The target is a phospholipid-binding protein.

Target sequence: MIERLDFVCPTIPEGGEFPLEHTGKGEDRSPEFFIKNLSPHARTLAITLEDLTHPLKKEFTHWLIWNLPASSYIKANISYGFEVADPQEARQGIAYGWHRYAGPKPPLGQNHKYRFTIYSLDCSLNLNRWTRKSKLLKAVEGHVLQKGQLTASFGNKKIWNQNSRPMMV

Starting minibinder sequence: QASPEEYRAAMARYDELLRERLALDAELDEVDEEIDRYKAMAGSSSAQEKLAELQAEQKRLSLIFFKVSRQIHNLEDFFNAQ

Predicted structure:
């Protein structure tokens, strides 16, 4: 039985919209998170970001990070790289972001729904730089103490320009 | 700004790249499973040789996955500039 992890992102409320700073249309910074009920047995945290609306996959992965220290606070703007500069123990995988956070960037006229998942784990993980979502999810099996989710949307509200639609030539 | 024909060609290429990425993802899943299987059997030189081959294949396919993903990002930038 996995306990619910209660967390918030101050800039992205549940059911809300990504601000530009956390999207590929802006600065593409990873958001900060605050955990309210972190288990005293947690050793590390892991985060995934999934696009729930992607047409070819049920879920399309944007971000994978693991071995974050077990803290009630997760800082914004995690640096790029398999080996994270701060916090130094953290590692990032291969997703839509190559060893980095890569936020929403849907095509023109599309509104997509995205889900952050945070896991608290009873161990650290030994995963290499080629790690994708399936490998991370397999590695966390049997080690998850708590799991929480936050869902929000982002839409590219710019529509196809009428001048770019077929003009009879 | 792209012509309607250029835009349609870009969308077709984008769909192809998404399918290619999906196929690579499945192929890499199979390689990862084989790596795990051979790690569990580690103790003979033939198992160590096979493991090294699988790890080299994992790296090779992952770099192709990167290149495909980068092209997807580039097309998304193109679409967002229209």
């Amino acid at each position: 039985m996995i306990e619910r992890l209660d967390f918030v992102c101050p800039t992205i409320p549940e059911g809300g919209e990504f601000p530009l700073e956390h999207t590929g249309k802006g600065e593409d910074r990873s958001p900060e998170f605050f955990i309210k009920n972190l288990s005293p047995h947690a050793r590390t945290l892991a985060i995934t970001l999934e696009d729930l609306t992607h047409p070819l996959k049920k879920e399309f992965t944007h971000w994978l990070i693991w071995n974050l220290p077990a803290s009630s606070y997760i800082k914004a703007n995690i640096s790029y790289g398999f080996e994270v500069a701060d916090p130094q123990e953290a590692r990032q995988g291969i997703a839509y972001g190559w060893h980095r956070y890569a936020g929403p960037k849907p095509p023109l006229g599309q509104n997509h729904k995205y889900r952050f998942t945070i896991y608290s784990l009873d161990c650290s993980l030994n995963l290499n730089r080629w790690t994708r979502k399936s490998k991370l999810l397999k590695a966390v099996e049997g080690h998850v103490l708590q799991k929480g989710q936050l869902t929000a949307s982002f839409g590219n509200k710019k529509i196809w320009n009428q001048n770019s639609r077929p003009m009879m030539v | 700004q792209a012509s309607p024909e250029e835009y349609r060609a870009a969308m077709a290429r984008y769909d192809e790249l998404l399918r290619e990425r999906l196929a690579l993802d499945a192929e890499l899943d199979e390689v990862d499973e084989e790596i795990d299987r051979y790690k569990a059997m580690a103790g003979s030189s033939s198992a160590q040789e096979k493991l090294a081959e699988l790890q080299a294949e994992q790296k090779r396919l992952s770099l192709i996955f990167f290149k495909v993903s980068r092209q997807i990002h580039n097309l998304e930038d193109f679409f967002n500039a229209q």

All the structures and binding effects described here are predicted by computation, and none has been measured.

The first variant makes two edits to the binder: L to D at position 22, where leucine rests against the target's K57, and A to E at position 81, which has no lasting contact. The pair is predicted to be tolerated, with no clear gain, so the starting design remains the running best. D22 only grazes the target's L56 and forms no salt bridge with K57, while E81 finds no partner.

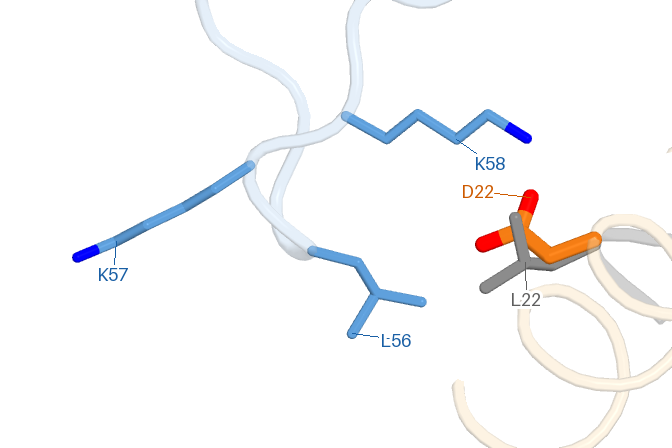
L to D at position 22 near target L56, K57 and K58, with the old side chain gray, the new one orange and target residues blue, as in all close-ups. Here and below, any dashes link polar atoms that lie close in one sampled model; the text counts only contacts that most of the models share.

Next comes E to R at position 76 in the second helix, where glutamate lies against the target's Y96 and hydrogen-bonds to it. The variant ranks about level and is set aside. Arginine loses the hydrogen bond but still leans on the ring, which may be enough here.

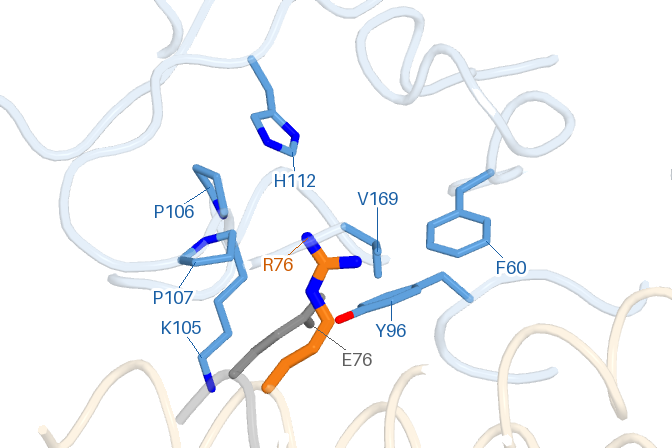
E to R at position 76, with target residues including Y96, K105 and P107.

In the first helix, M to W at position 11 replaces a methionine that has no regular partner on the target. The calculation is indifferent, and the edit is dropped. Tryptophan does not engage the target in this model either.

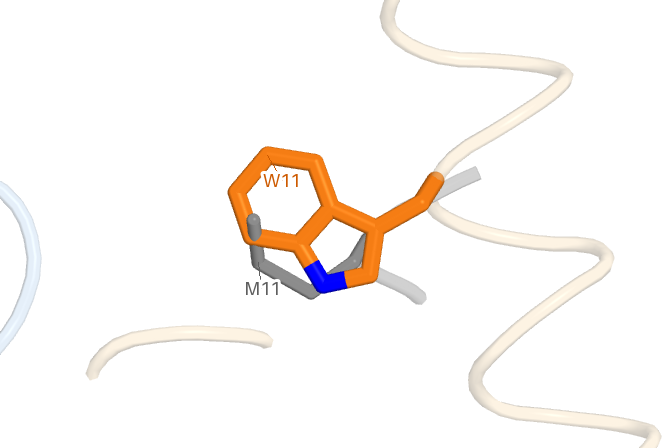
M to W at position 11, with no target residue close enough to draw.

The following variant pairs L to Y at position 28 with F to M at position 66. The leucine sits against the target's R132, with a backbone hydrogen bond to it, and the phenylalanine meets the target's W98. This combination is predicted to be severely damaging. Y28 still touches R132 and bonds to the backbone of target W130, and M66 stays on W98. However, binder D29 and D32 lose their salt bridges to R132, and D25 loses its backbone hydrogen bond to it. New contacts with target L56 and K135 apparently cannot make up for this disrupted cluster, though neither edit can be blamed alone.

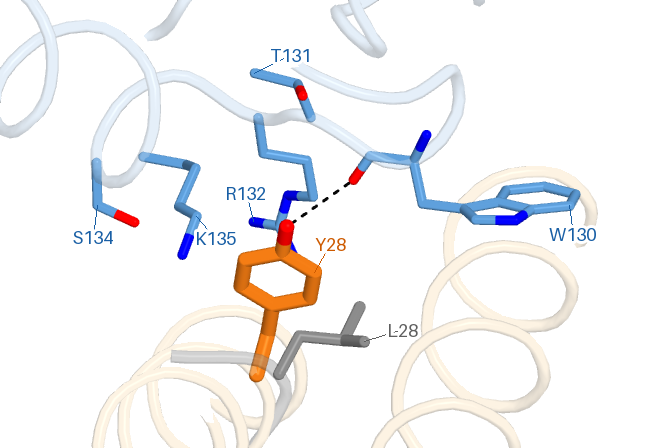
L to Y at position 28, with target W130, T131, R132, S134 and K135.

I to A at position 72 trims a side chain that just brushes the target's Y96. The predicted effect is neutral, and the isoleucine stays. Alanine loses that faint contact and the binder shifts on the target, seemingly at little cost.

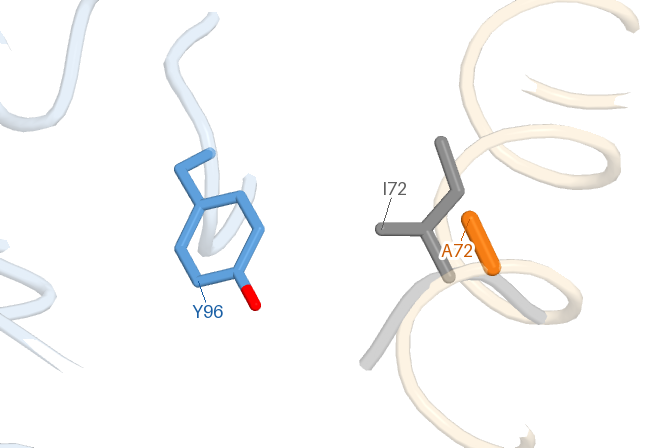
I to A at position 72, beside target Y96.

Y to Q at position 7 changes a first-helix residue with no consistent target contact. It ranks neither higher nor lower and is not kept. Glutamine makes no contact either, which fits the unchanged result.

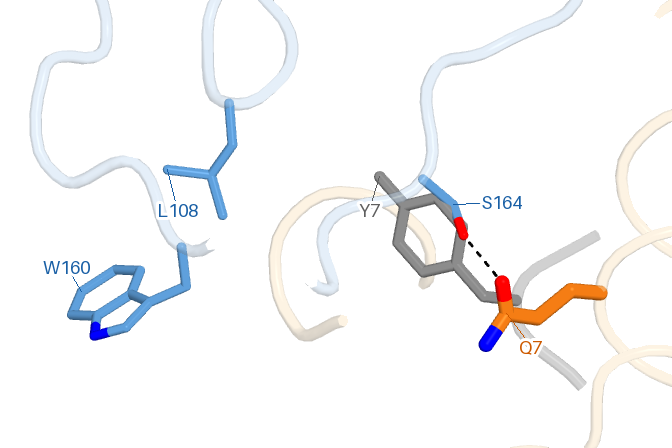
Y to Q at position 7, with target L108, W160 and S164.

At the binder's tail, Q to W at position 82 replaces a residue that skims the target's L108 and K158. The edit is predicted to be tolerated but is not adopted. Tryptophan settles against target P166, and binder R21 gains a hydrogen bond to the backbone of target A95. New contacts evidently do not guarantee a better design.

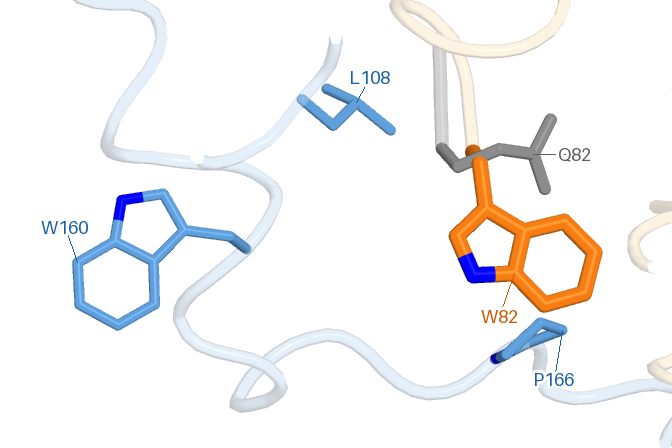
Q to W at position 82, with target L108, W160 and P166.

Another variant combines Y to V at position 7, which lacks a target partner, with S to A at position 62, which lies against the target's W130. Together they are computed to be unfavorable. V7 remains unengaged and A62 still meets W130, so the contacts offer no explanation. The serine hydroxyl may matter, but neither substitution is tested alone.

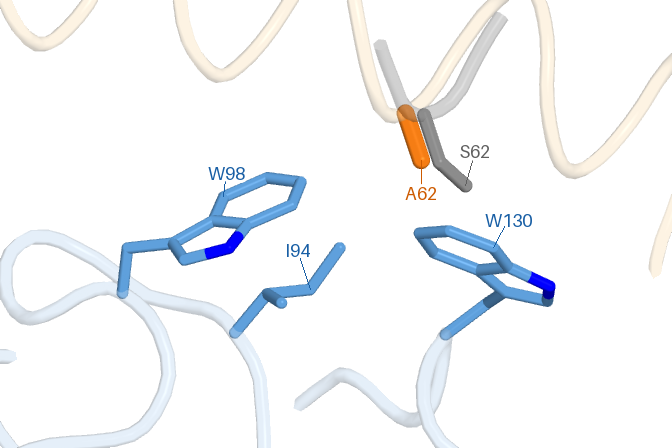
S to A at position 62, with target I94, W98 and W130.

D to E at position 32 lengthens an acid that forms a salt bridge with the target's R132. The calculation disfavors it. The bridge survives, but binder L28 loses its backbone hydrogen bond to R132, and binder Q58 lets go of target N128 and W130. Contacts appear farther off, at target P107 and K25. The extra methylene probably disturbs a closely fitted arrangement around the arginine.

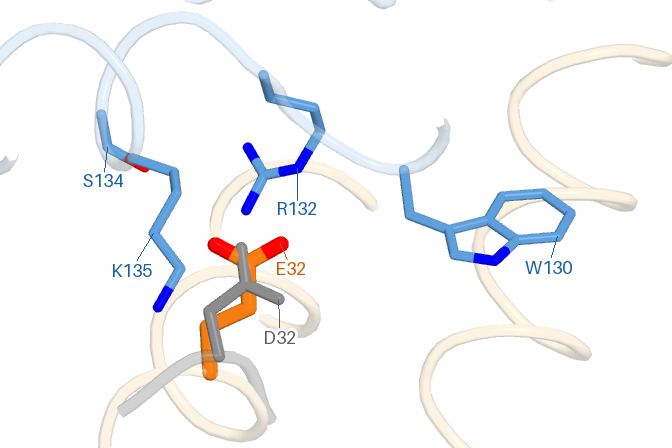
D to E at position 32, with target W130, R132, S134 and K135.

M to W at position 11 returns, now with E to D at position 76. The methionine has no target partner, while the glutamate touches and hydrogen-bonds to the target's Y96. This variant ranks higher and becomes the running best, carrying both edits forward. W11 now nestles against target P107, S164, R165 and P166, and D76 keeps both interactions with Y96. Binder Y7 also reaches target N163, and binder D15 forms a salt bridge with target R165. Since tryptophan alone made no difference, the shorter acid may help bring it into reach, although D76 is never tested separately.

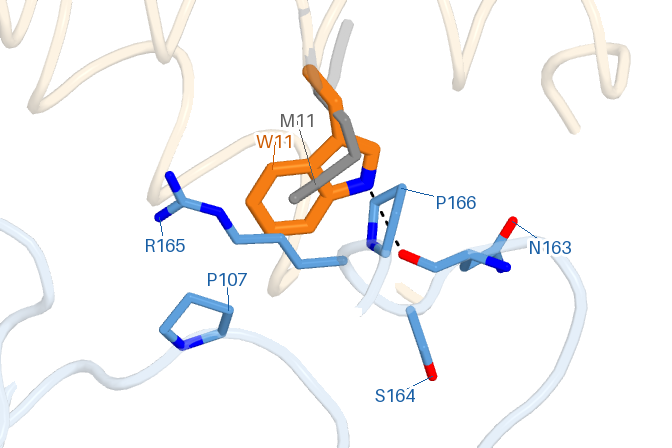
M to W at position 11, with target P107, N163, S164, R165 and P166.

On that design, D to E at position 25 extends an acid that holds the target's R132 through a salt bridge and a backbone hydrogen bond. The edit is predicted to stabilize the complex and joins the running best. E25 switches partners, pairing with target K57. Binder F79 also meets target P107, and binder N80 bonds to the backbone of target P106. With binder D29 and D32 already serving R132, the longer acid is probably more useful at another positive charge.

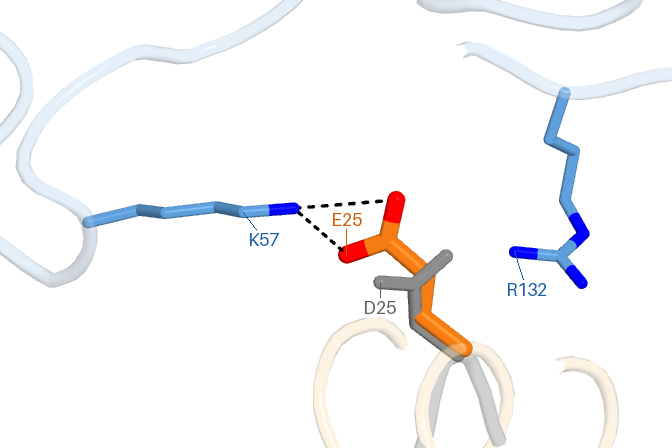
D to E at position 25, with target K57 and R132.

F to V at position 66 shrinks the side chain lying against the target's W98. The change is predicted to be damaging, so phenylalanine stays. Valine still touches W98, and binder F65 gains contact with target R132. A small branched side chain likely covers the tryptophan less well than an aromatic ring does.

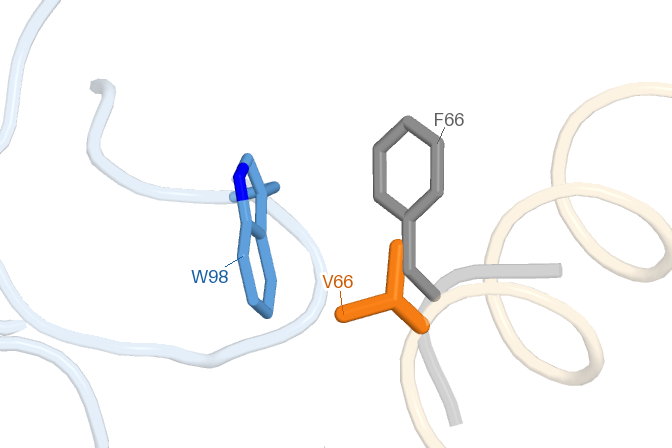
F to V at position 66, beside target W98.

K to E at position 59 reverses the charge of a residue resting on the target's W130. The calculation shows no preference, and lysine is retained. Glutamate rests there too, suggesting that the contact depends more on the side chain's carbon stem than on its charged tip.

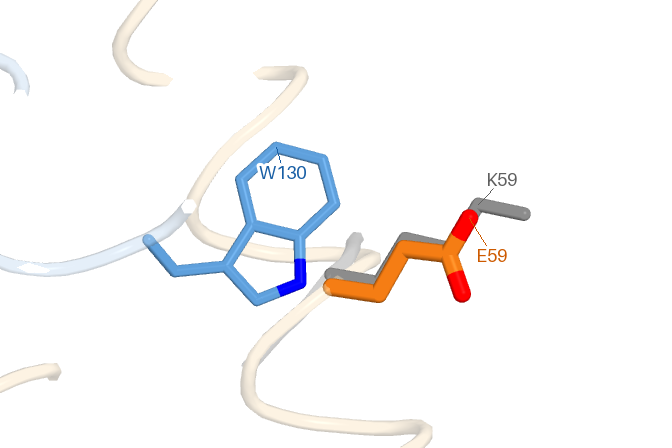
K to E at position 59, beside target W130.

R to L at position 21 replaces an arginine that leans on the target's F60. The variant ranks lower than the running best. Leucine maintains that contact, while binder N80 loses its hydrogen bond to target P106. Arginine's long, flat-ended side chain may suit the aromatic ring better, but the contacts do not settle the cause.

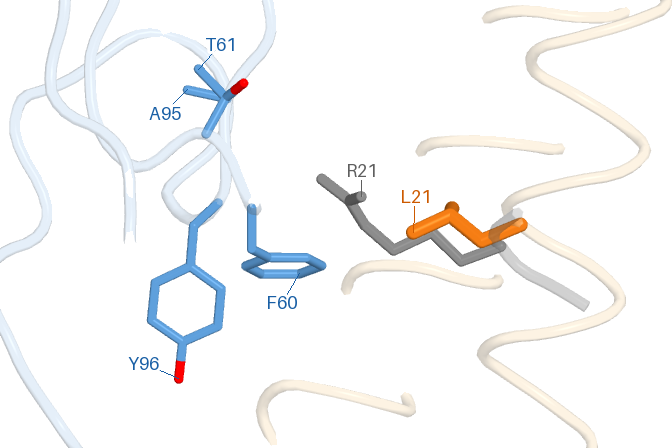
R to L at position 21, with target F60, T61, A95 and Y96.

The next variant joins Y to I at position 14 with D to Y at position 29. Y14 has no persistent target contact at this stage, whereas D29 forms a salt bridge with the target's R132 and a hydrogen bond with its S134. The pair is computed to be strongly unfavorable. The binder sits in a different orientation, with Y29 against target W130 and I14 unengaged. Losing the acid at R132 is a plausible cause, though the edit at position 14 may contribute.

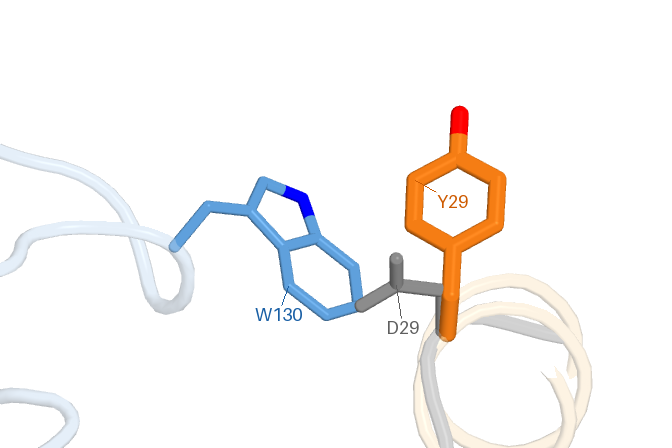
D to Y at position 29 beside target W130, with the old binder superimposed on the new pose.

L to F at position 18 enlarges a side chain that touches the target's H54 and L56. It is predicted to be advantageous and is carried into the running best. Phenylalanine keeps those neighbors and also reaches target K57 and F60, while binder Y14 now rests against H54 and hydrogen-bonds to it. The broader ring seems to fill this patch more completely, outweighing the loss of binder N80's bond to target P106.

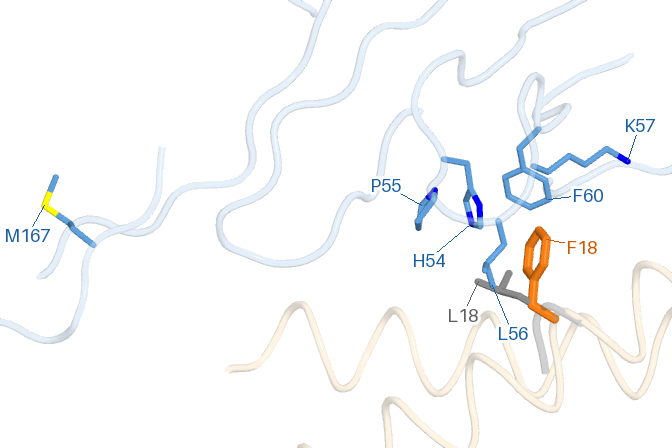
L to F at position 18, with target residues including H54, L56, K57 and F60.

L to M at position 22 revisits the leucine beside the target's K57. The result ranks about the same, and leucine is kept. Methionine holds no lasting contact, binder D15 picks up target L56, and binder N80 trades a hydrogen bond with target K25 for one with P106. As with aspartate earlier, losing this leucine's contact appears to cost little.

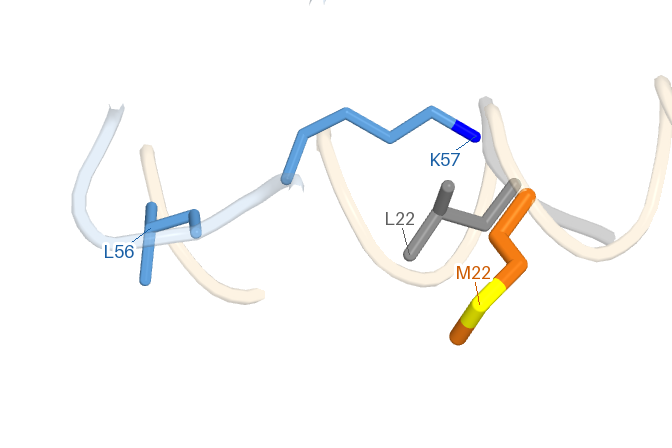
L to M at position 22, with target L56 and K57.

Y to Q at position 14 replaces the tyrosine that now touches and hydrogen-bonds to the target's H54. This edit is predicted to destabilize the complex and is discarded. Glutamine leaves H54 and only grazes target R165, and binder F18 loses contact with target K57. Binder W11 and D15 gain contacts around R165, apparently too little to compensate. The aromatic residues at positions 14 and 18 may support each other.

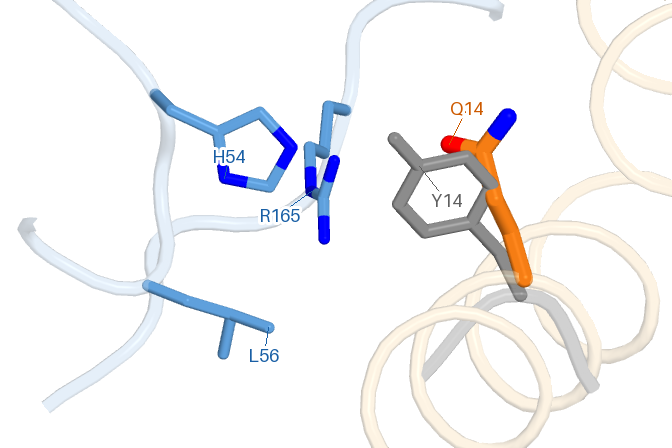
Y to Q at position 14, with target H54, L56 and R165.

The best design overall carries M to W at position 11, L to F at position 18, D to E at position 25 and E to D at position 76. It ranks far higher than the start, and its interface is predicted with confidence.

Final sequence: QASPEEYRAAWARYDELFRERLALEAELDEVDEEIDRYKAMAGSSSAQEKLAELQAEQKRLSLIFFKVSRQIHNLDDFFNAQ

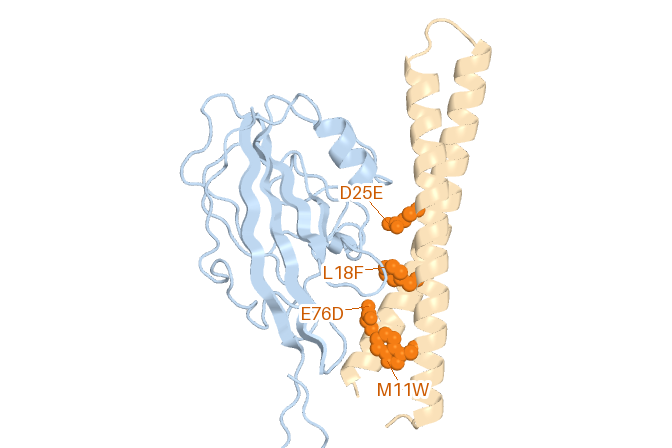
The final complex, with the target pale blue, the binder pale orange and side chains that differ from the start as orange spheres.

Against this target, the predictions favor acids of the right length facing its basic residues. Aspartates at binder positions 29 and 32 hold target R132, with L28 alongside, while glutamate at position 25 reaches target K57. Binder D36 pairs with target K135 and K138, and D77 with K105, though neither is varied.

The predictions also favor aromatic side chains on the binder: Y14 and F18 around target H54, F66 against W98, and W11 against P107 when accompanied by D76 at target Y96. Arginine is preferred to leucine at position 21, beside target F60. Positions 22, 59, 72 and 82 accept the substitutions tried without improving. The changes to avoid are those that disturb the cluster around R132, even lengthening D32, and those that give up the rings at binder positions 14 and 66.